Mutations in a minibinder against a DUF1878 domain-containing protein

The target was a DUF1878 domain-containing protein from Bacillota.

Target sequence: MDSREQITRLENEVRELKTTLEELEFRQDLIFHDSPVNRIIYEYKVTKQQYDKVMDLMDQYREKIENNEKVSHGVFEQKIYDLIPQQSGNYHFVEFLAAAFKEENRWEEVFLTLYSDMPKFKNLKERG

Starting binder sequence: MPEMEAREAWEGVDKALRRHARGDMPDERAAMWLRRAFRRLAENPSLSEDVRERSREAVRLAEEGRLEELLELARGLLKEAKAAQ

Structure prediction before any mutation:
Amino acid sequence: MDSREQITRLENEVRELKTTLEELEFRQDLIFHDSPVNRIIYEYKVTKQQYDKVMDLMDQYREKIENNEKVSHGVFEQKIYDLIPQQSGNYHFVEFLAAAFKEENRWEEVFLTLYSDMPKFKNLKERG
Amino acid sequence: MPEMEAREAWEGVDKALRRHARGDMPDERAAMWLRRAFRRLAENPSLSEDVRERSREAVRLAEEGRLEELLELARGLLKEAKAAQ
């Protein structure tokens, strides 16, 4: 292995170590700042990067709702599965996550629009 | 692509500030997201030493839990970054 290849490999290892450190800091932060959302993120092993992308998706759905675009919980759930493949098909996880956001008053209209007509969630619509 | 990485980090700063202002991102979450973004800006060779030094200051503020000072610095730096485009 020549010196240039060794330097490139070391640079990649440092980048990976920094990413790992950020993930450990993130998981520690979830434990320290217990909340409905943080509990779901921790328990379902959502990474920091995946959580960032979920928040991007929540922003996108808020914008769709504000623009009166039709939205579907099935499409939303599939987008979550694409972002978090380790939870693919786990619709309970997606429902828990969206409900946890609503409970914290974060993107609450997204949950209400996507899920409020389902029988198990009708009580949450009345409170929100 | 250092220039693209810088744009992504500045977008991260902007998102954290807007989400926090709307109440969608709690204090500790905003601090963590800002720390990550400024850590990346501090290490980005396409940015001036002044911006990198002030980004390191933002990381220190986040680590010390000094959220209001962090937000003020972040807003100022983001405004300067947008003006330079």
């Amino acid at each position: 292995m020549d010196s240039r290849e060794q330097i490139t490999r070391l640079e990649n290892e440092v980048r990976e170590l920094k990413t790992t450190l950020e993930e450990l800091e993130f998981r520690q932060d979830l434990i320290f700042h217990d909340s409905p959302v943080n509990r779901i993120i921790y328990e379902y092993k959502v990474t920091k990067q995946q959580y960032d992308k979920v928040m991007d998706l929540m922003d996108q759905y808020r914008e769709k709702i504000e623009n009166n675009e039709k939205v579907s919980h099935g499409v939303f759930e599939q987008k979550i599965y694409d972002l978090i493949p380790q939870q693919s098909g786990n619709y309970h996880f997606v429902e828990f996550l969206a409900a946890a956001f609503k409970e914290e008053n974060r993107w609450e209209e997204v949950f209400l629009t996507l899920y409020s007509d389902m029988p198990k969630f009708k009580n949450l619509k009345e409170r929100g | 692509m250092p220039e693209m990485e810088a744009r992504e980090a500045w977008e991260g700063v902007d998102k954290a500030l807007r989400r926090h202002a709307r109440g969608d991102m709690p204090d500790e979450r905003a601090a963590m997201w800002l720390r990550r973004a400024f850590r990346r800006l501090a290490e980005n060779p396409s940015l001036s030493e002044d911006v990198r030094e002030r980004s390191r200051e933002a990381v220190r503020l986040a680590e010390e839990g000094r959220l209001e000072e962090l937000l003020e610095l972040a807003r100022g730096l983001l405004k300067e970054a947008k003006a330079a485009q």

All structures and outcomes described here were computed, and none was measured.

Step 1. K15A+E28K+E43N was predicted to compromise binding severely relative to the starting design. Binder Lys15 and Glu43 had formed salt bridges with target Asp56 and Lys18, respectively, while binder Glu28 lay against target His33. The variant could not be placed reliably, so lost charge pairing was only a possible cause.

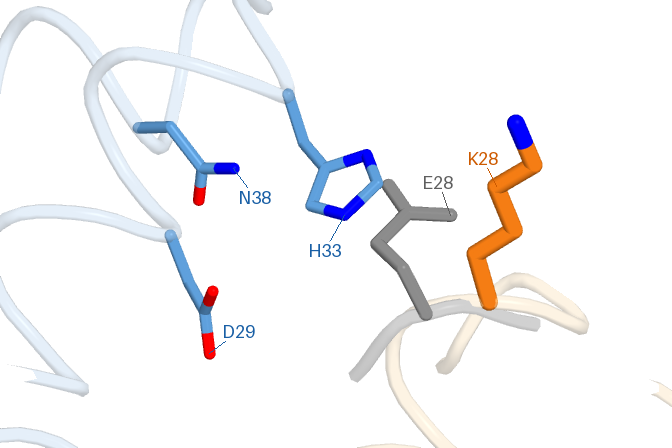
E28K near target Asp29, His33 and Asn38, with the old side chain gray, the new one orange and target residues blue. The close-ups each come from a single predicted structure, whose polar contacts are dashed; the text counts only contacts that most of the models share.

Step 2. The R19V+E28Y variant was modelled to bind worse than the current lead, still the starting design. On binder helix 1, Arg19 had paired with target Asp52, Asp56 and Asp59 and rested against Met55 and Trp107; valine reached only Trp107. Binder Tyr28 stayed against target His33 and added a hydrogen bond to Asn38, apparently too little to offset the lost salt bridges.

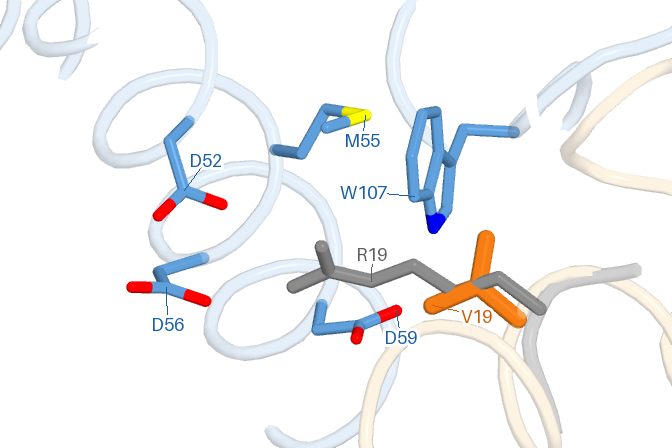
R19V with target Asp52, Met55, Asp56, Asp59 and Trp107.

Step 3. With R19G+R29Y, the predicted association deteriorated sharply, and no dependable bound structure emerged. The mutations removed both binder Arg19 and, on helix 2, Arg29, which had paired with target Asp29 and hydrogen-bonded to Asn38. Their effects could not be separated.

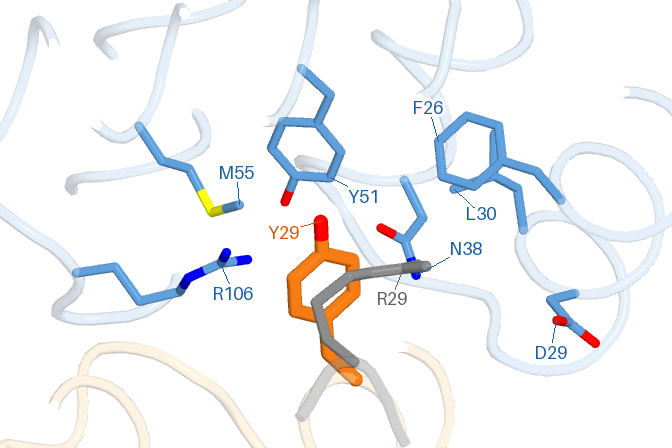
R29Y with target Phe26, Asp29, Asn38 and Tyr51.

Step 4. Against the target, the R19K+D24W+R29V form was predicted to perform far worse than the current lead. Besides replacing both arginines, it removed binder Asp24, a loop residue that had formed a salt bridge with target Arg62 and hydrogen bonds with Arg106 and Trp107. Its placement was too uncertain to reveal new contacts.

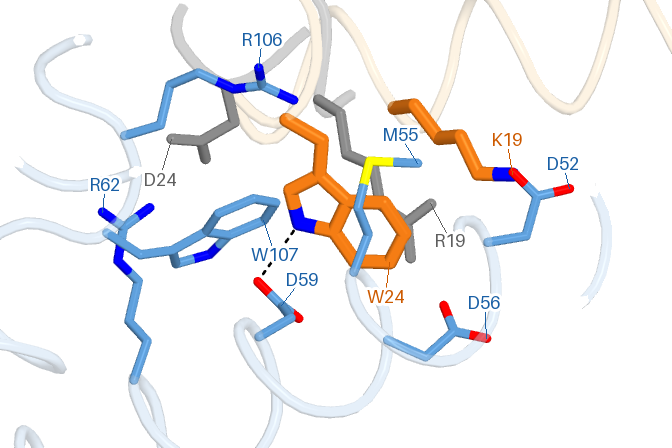
D24W and R19K with target Asp56, Asp59, Arg62, Arg106 and Trp107.

Step 5. The affinity of K15L+M25I was estimated to be far lower than that of the current lead. Leucine could not reproduce the salt bridge from binder Lys15 to target Asp56, and branched isoleucine replaced the flexible loop methionine that had touched target Met55. Without a reliable complex, either mutation could have been responsible.

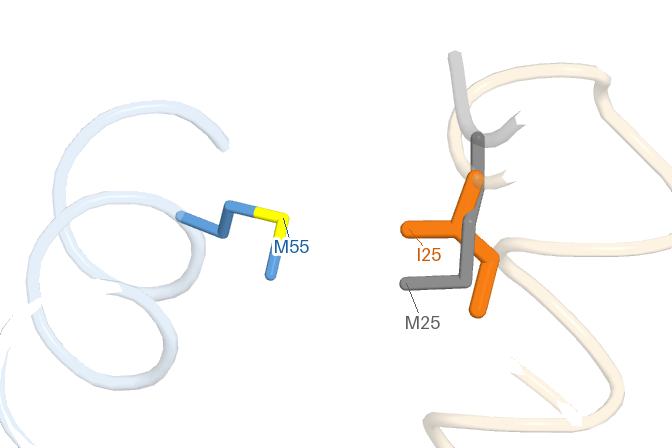
M25I with target Met55.

Step 6. R29W was evaluated alone, and predicted affinity improved. Binder residue 29 gave up its salt bridge to target Asp29 and hydrogen bond to Asn38, instead laying its ring against target Phe26, Leu30 and Asn38. Binder Arg36 also gained contact with target Glu22. Covering nonpolar surface plausibly outweighed the lost polar bonds, and the variant became the current lead.

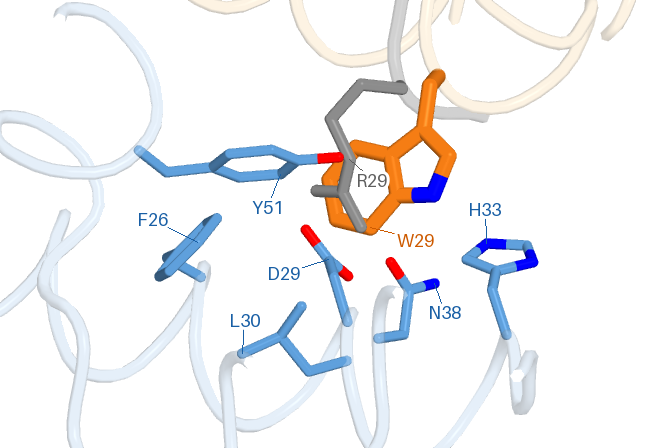
R29W with target Phe26, Asp29, Leu30 and Asn38.

Step 7. Introducing R19Y+D24M+M32R was expected to impair binding greatly. It removed the charges through which binder Arg19 and Asp24 engaged the target's aspartate cluster and Arg62, and put arginine where binder Met32 had touched target Asp29. No trustworthy arrangement was found, so any new pairing remained unknown.

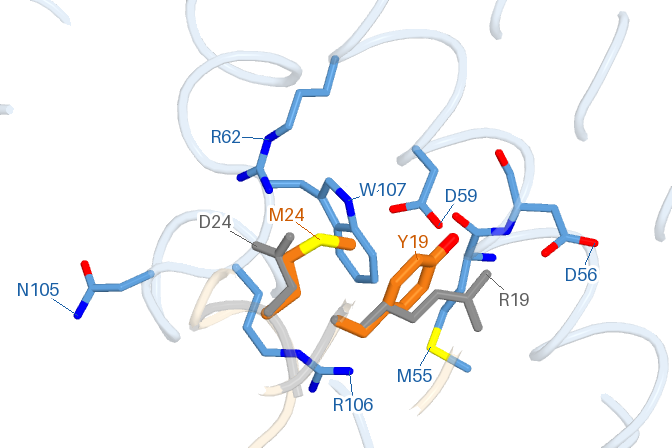
D24M and R19Y, laid onto the earlier design's pose, with target Asp56, Asp59, Arg62 and Trp107.

Step 8. The R19L+W29Y+R40H variant was computed to bind much worse than the current lead. Binder Leu19 retained only target Trp107, and binder His40 merely grazed target Glu22, the former arginine's salt-bridge partner. Binder Tyr29 shifted to target Tyr51 and Met55, while binder Trp33 lost target Phe26, Lys48 and Tyr51, suggesting disruption beyond the mutated sites.

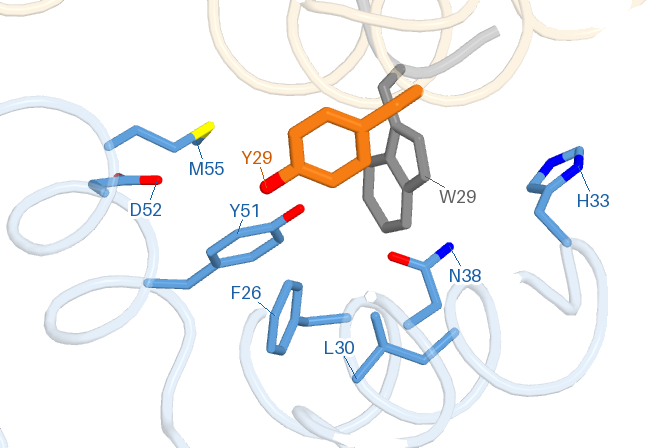
W29Y with target Phe26, Leu30, Asn38, Tyr51 and Met55.

Step 9. With W29Y+R36F, the modelled association improved greatly, and both mutations were carried forward. Binder Tyr29 left target Phe26 and Leu30 to rest against His33 and Arg106 and hydrogen-bond to Ser35 and Asn38. On helix 2, binder Arg36 had paired with target Glu22 and Glu25 but sat near the like-charged Lys48; phenylalanine fitted against these residues and target Phe26, which binder Trp33 no longer touched. Relieved repulsion and aromatic packing may have helped, although neither mutation was isolated.

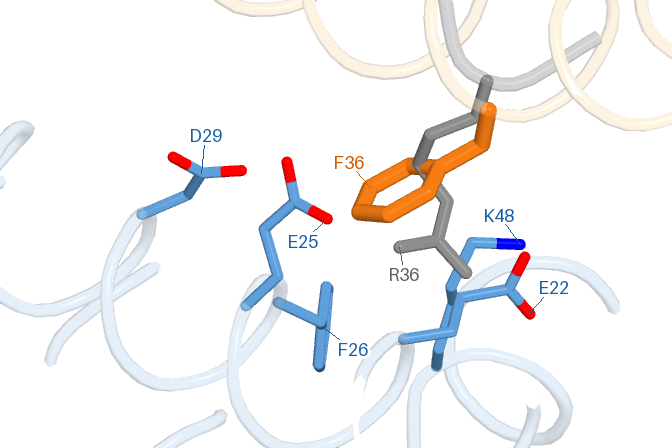
R36F with target Glu22, Glu25, Phe26 and Lys48.

Step 10. The R35N form performed worse than the current lead in the prediction. Binder Arg35, on helix 2, had formed salt bridges with target Glu25 and Asp29, whereas asparagine made no lasting contact. This acidic patch apparently favored a long, positive side chain.

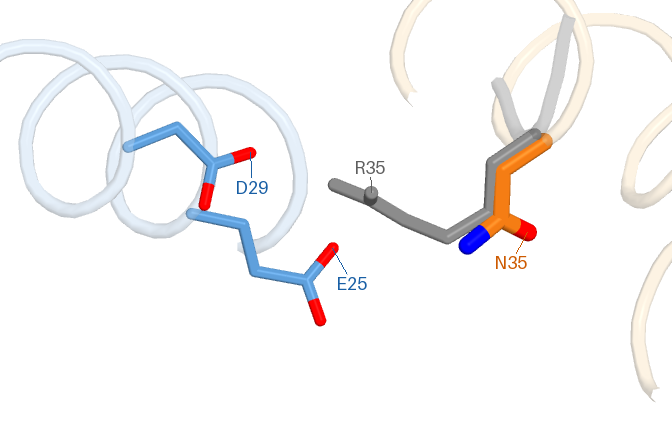
R35N with target Glu25 and Asp29.

Step 11. The estimated affinity of D24G+F36K+E43N fell far below that of the current lead. Binder Gly24 kept only the backbone hydrogen bond to target Arg106, and binder Asn43 lost the pairing with target Lys18. Binder Lys36 bridged to target Glu25 and Asp29 but no longer covered Glu22 or Phe26. The new salt bridges evidently did not compensate for the combined losses.

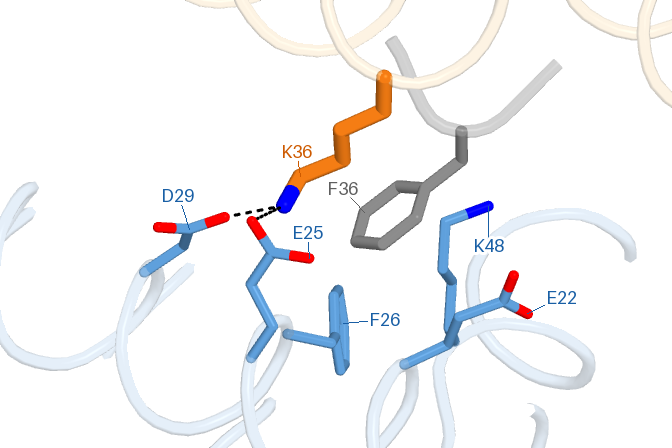
F36K with target Glu22, Glu25, Phe26, Asp29 and Lys48.

Step 12. M1S+M4E+Y29E was evaluated next; predicted affinity improved, and the variant became the current lead. Binder Glu29 traded tyrosine's hydrogen bonds to target Ser35 and Asn38 for a salt bridge with Arg106, plus a hydrogen bond and packing with Tyr51. Binder positions 1 and 4 had no persistent target contact before or after, making Glu29 the likeliest contributor, though it was not tested alone.

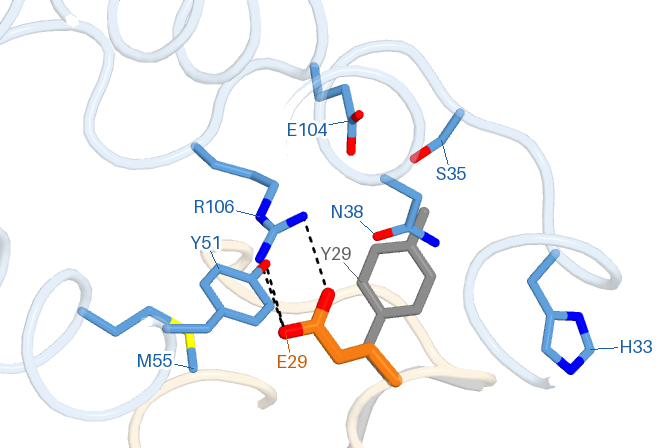
Y29E with target Ser35, Asn38, Tyr51 and Arg106.

Step 13. Making M25E+M32L+F36Q was predicted to weaken binding. Binder Leu32 preserved methionine's contacts with target Phe26 and Asp29, but binder Glu25 only brushed target Met55 and Arg106. Binder Gln36 engaged target Lys48 alone, gaining a hydrogen bond while giving up the ring's broad coverage. Reduced nonpolar packing was a plausible cause.

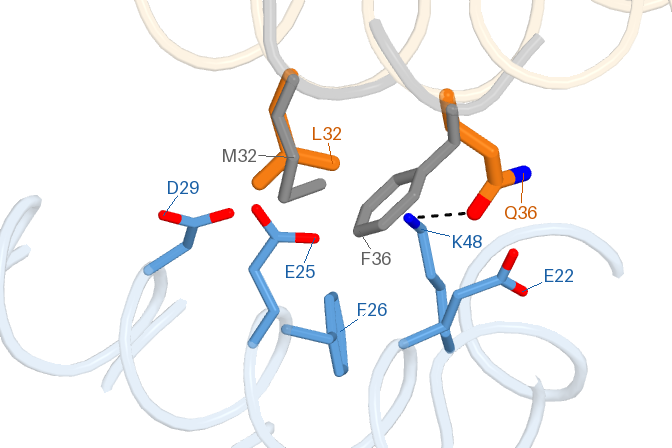
F36Q and M32L with target Glu22, Glu25, Phe26, Asp29 and Lys48.

Step 14. The K15H+M25Y+R39K variant was modelled to bind less well than the current lead. Binder Lys15, by now paired with target Asp52 and Asp56, became a histidine that scarcely reached Asp56. Binder Tyr25 contacted target Trp107 as well as Met55, and binder Lys39 preserved the salt bridge to target Glu25. The contacts thus pointed to position 15, without proving it responsible.

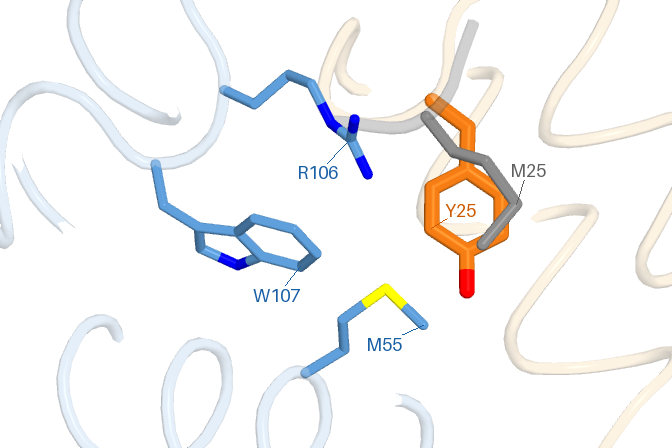
M25Y with target Met55, Arg106 and Trp107.

Step 15. With G23P+E28K+R40V, the predicted association seemed to hold, and the current lead was retained. Binder residue 28 lay against target His33 with either charge. Binder loop residue 23 remained at the fringe near target Asn105, and binder Val40 gave up what had become a glancing contact with target Glu22. These positions appeared to contribute little here.

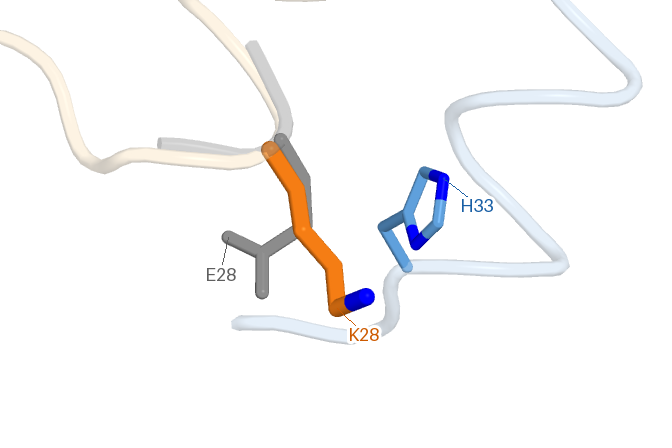
E28K with target His33.

Step 16. The W33Q+E63L+E72K form was computed to perform on a par with the current lead and was not adopted. On helix 2, binder Trp33 had covered target Lys48, Tyr51, Asp52 and Met55; glutamine instead hydrogen-bonded to Lys48 and Asp52. These bonds may have compensated, even though binder Lys15 and Arg19 lost their bridges to target Asp52. Binder positions 63 and 72, on helices 3 and 4, stayed off the interface.

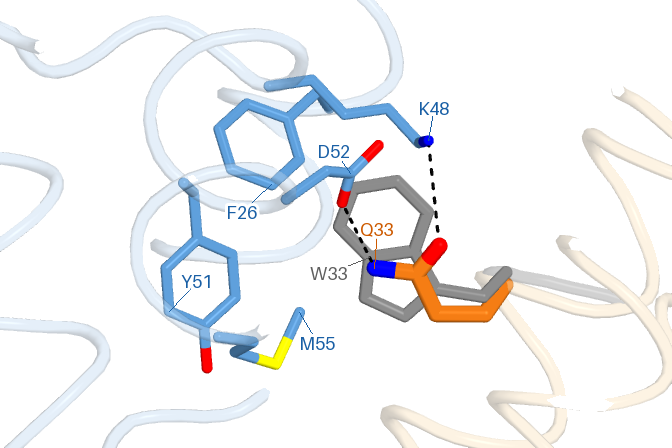
W33Q with target Lys48, Tyr51, Asp52 and Met55.

Step 17. The affinity of R19K+F36L was estimated to be lower than that of the current lead. Binder Lys19 kept most of arginine's contacts but missed target Asp52, while binder Leu36 retained target Glu22 and Lys48 but lost Glu25 and Phe26. Conserving charge and hydrophobicity was apparently insufficient, suggesting that shape mattered at one or both sites.

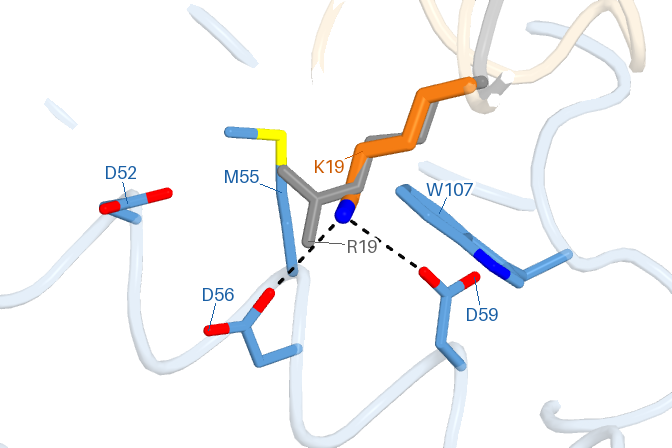
R19K with target Asp52, Met55, Asp56, Asp59 and Trp107.

Step 18. For P2S+D24G+W33Y, predicted affinity worsened greatly. Binder Gly24 lost target Arg62 and Trp107, binder Tyr33 retained only target Met55, and binder Phe36 parted from target Phe26. Binder position 2 stayed out of contact. Since position 33 had tolerated glutamine, losing Asp24 was the more likely cause, although tyrosine may have contributed.

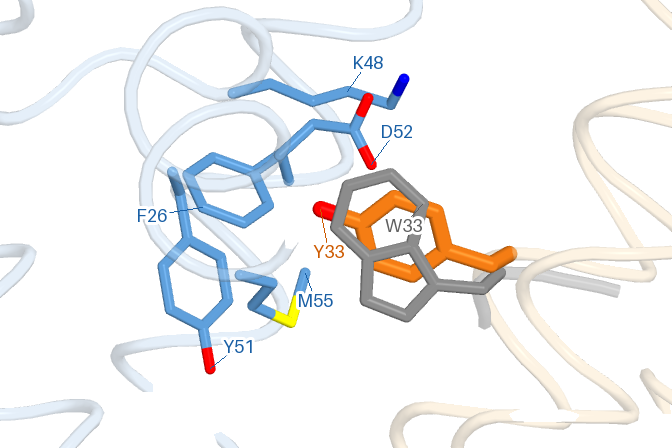
W33Y with target Phe26, Lys48, Tyr51, Asp52 and Met55.

Step 19. R22L was expected to leave binding essentially untouched and was not carried forward. Binder Arg22, on helix 1, had sat near the like-charged target Arg62, which leucine only skimmed. Any repulsion there was probably too mild to matter.

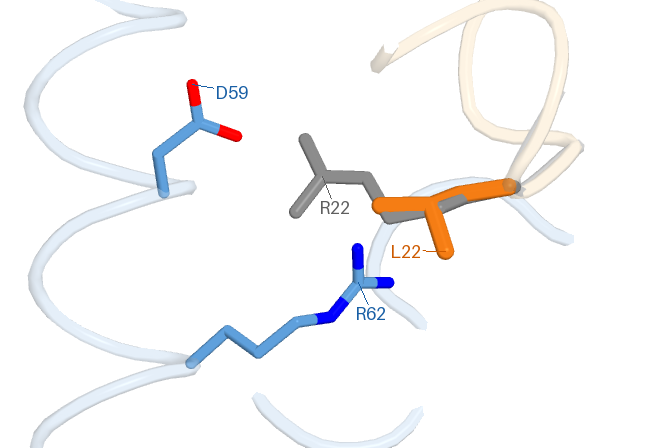
R22L with target Asp59 and Arg62.

The best design overall came from step 12. It differed from the start by M1S+M4E+R29E+R36F and was predicted to bind far better, with a confidently modelled interface.

Final binder sequence: SPEEEAREAWEGVDKALRRHARGDMPDEEAAMWLRFAFRRLAENPSLSEDVRERSREAVRLAEEGRLEELLELARGLLKEAKAAQ

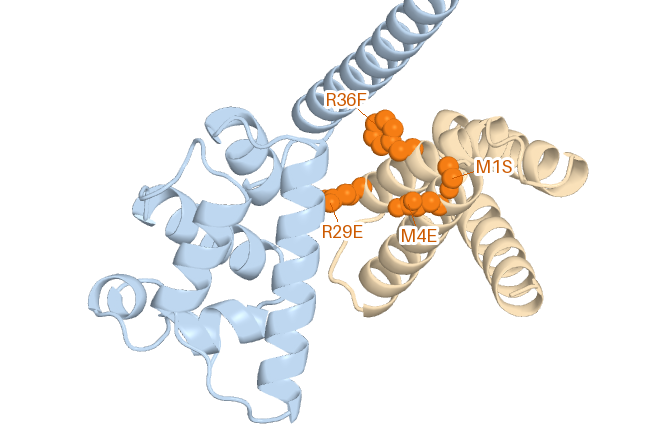
The whole final complex, with the target pale blue, the binder pale orange and side chains that differ from the start as orange spheres.

Overall, the predictions favored long, positive binder side chains opposite the target's acidic patches: Lys15 and Arg19 facing the cluster of target Asp52, Asp56 and Asp59, and binder Arg35 and Arg39 facing target Asp29 and Glu25. They also favored acidic binder residues opposite the target's arginines, with Asp24 meeting target Arg62 and binder Glu29 meeting target Arg106. Position 29 accommodated aromatic rings too, through different partners. The best designs placed binder Phe36 against target Phe26 and its charged neighbors, and kept binder Met25 against target Met55.

Binder positions 22, 23, 28 and 40 appeared tolerant, and position 33 accepted either tryptophan packing or glutamine hydrogen bonds. The predictions argued against replacing binder Lys15, Arg19, Asp24 or Arg35, and against exchanging Phe36 for lysine, glutamine or leucine. Of these cautions, only that for Arg35 rested on an isolated mutation; the others were inferred from recurring losses in combined variants.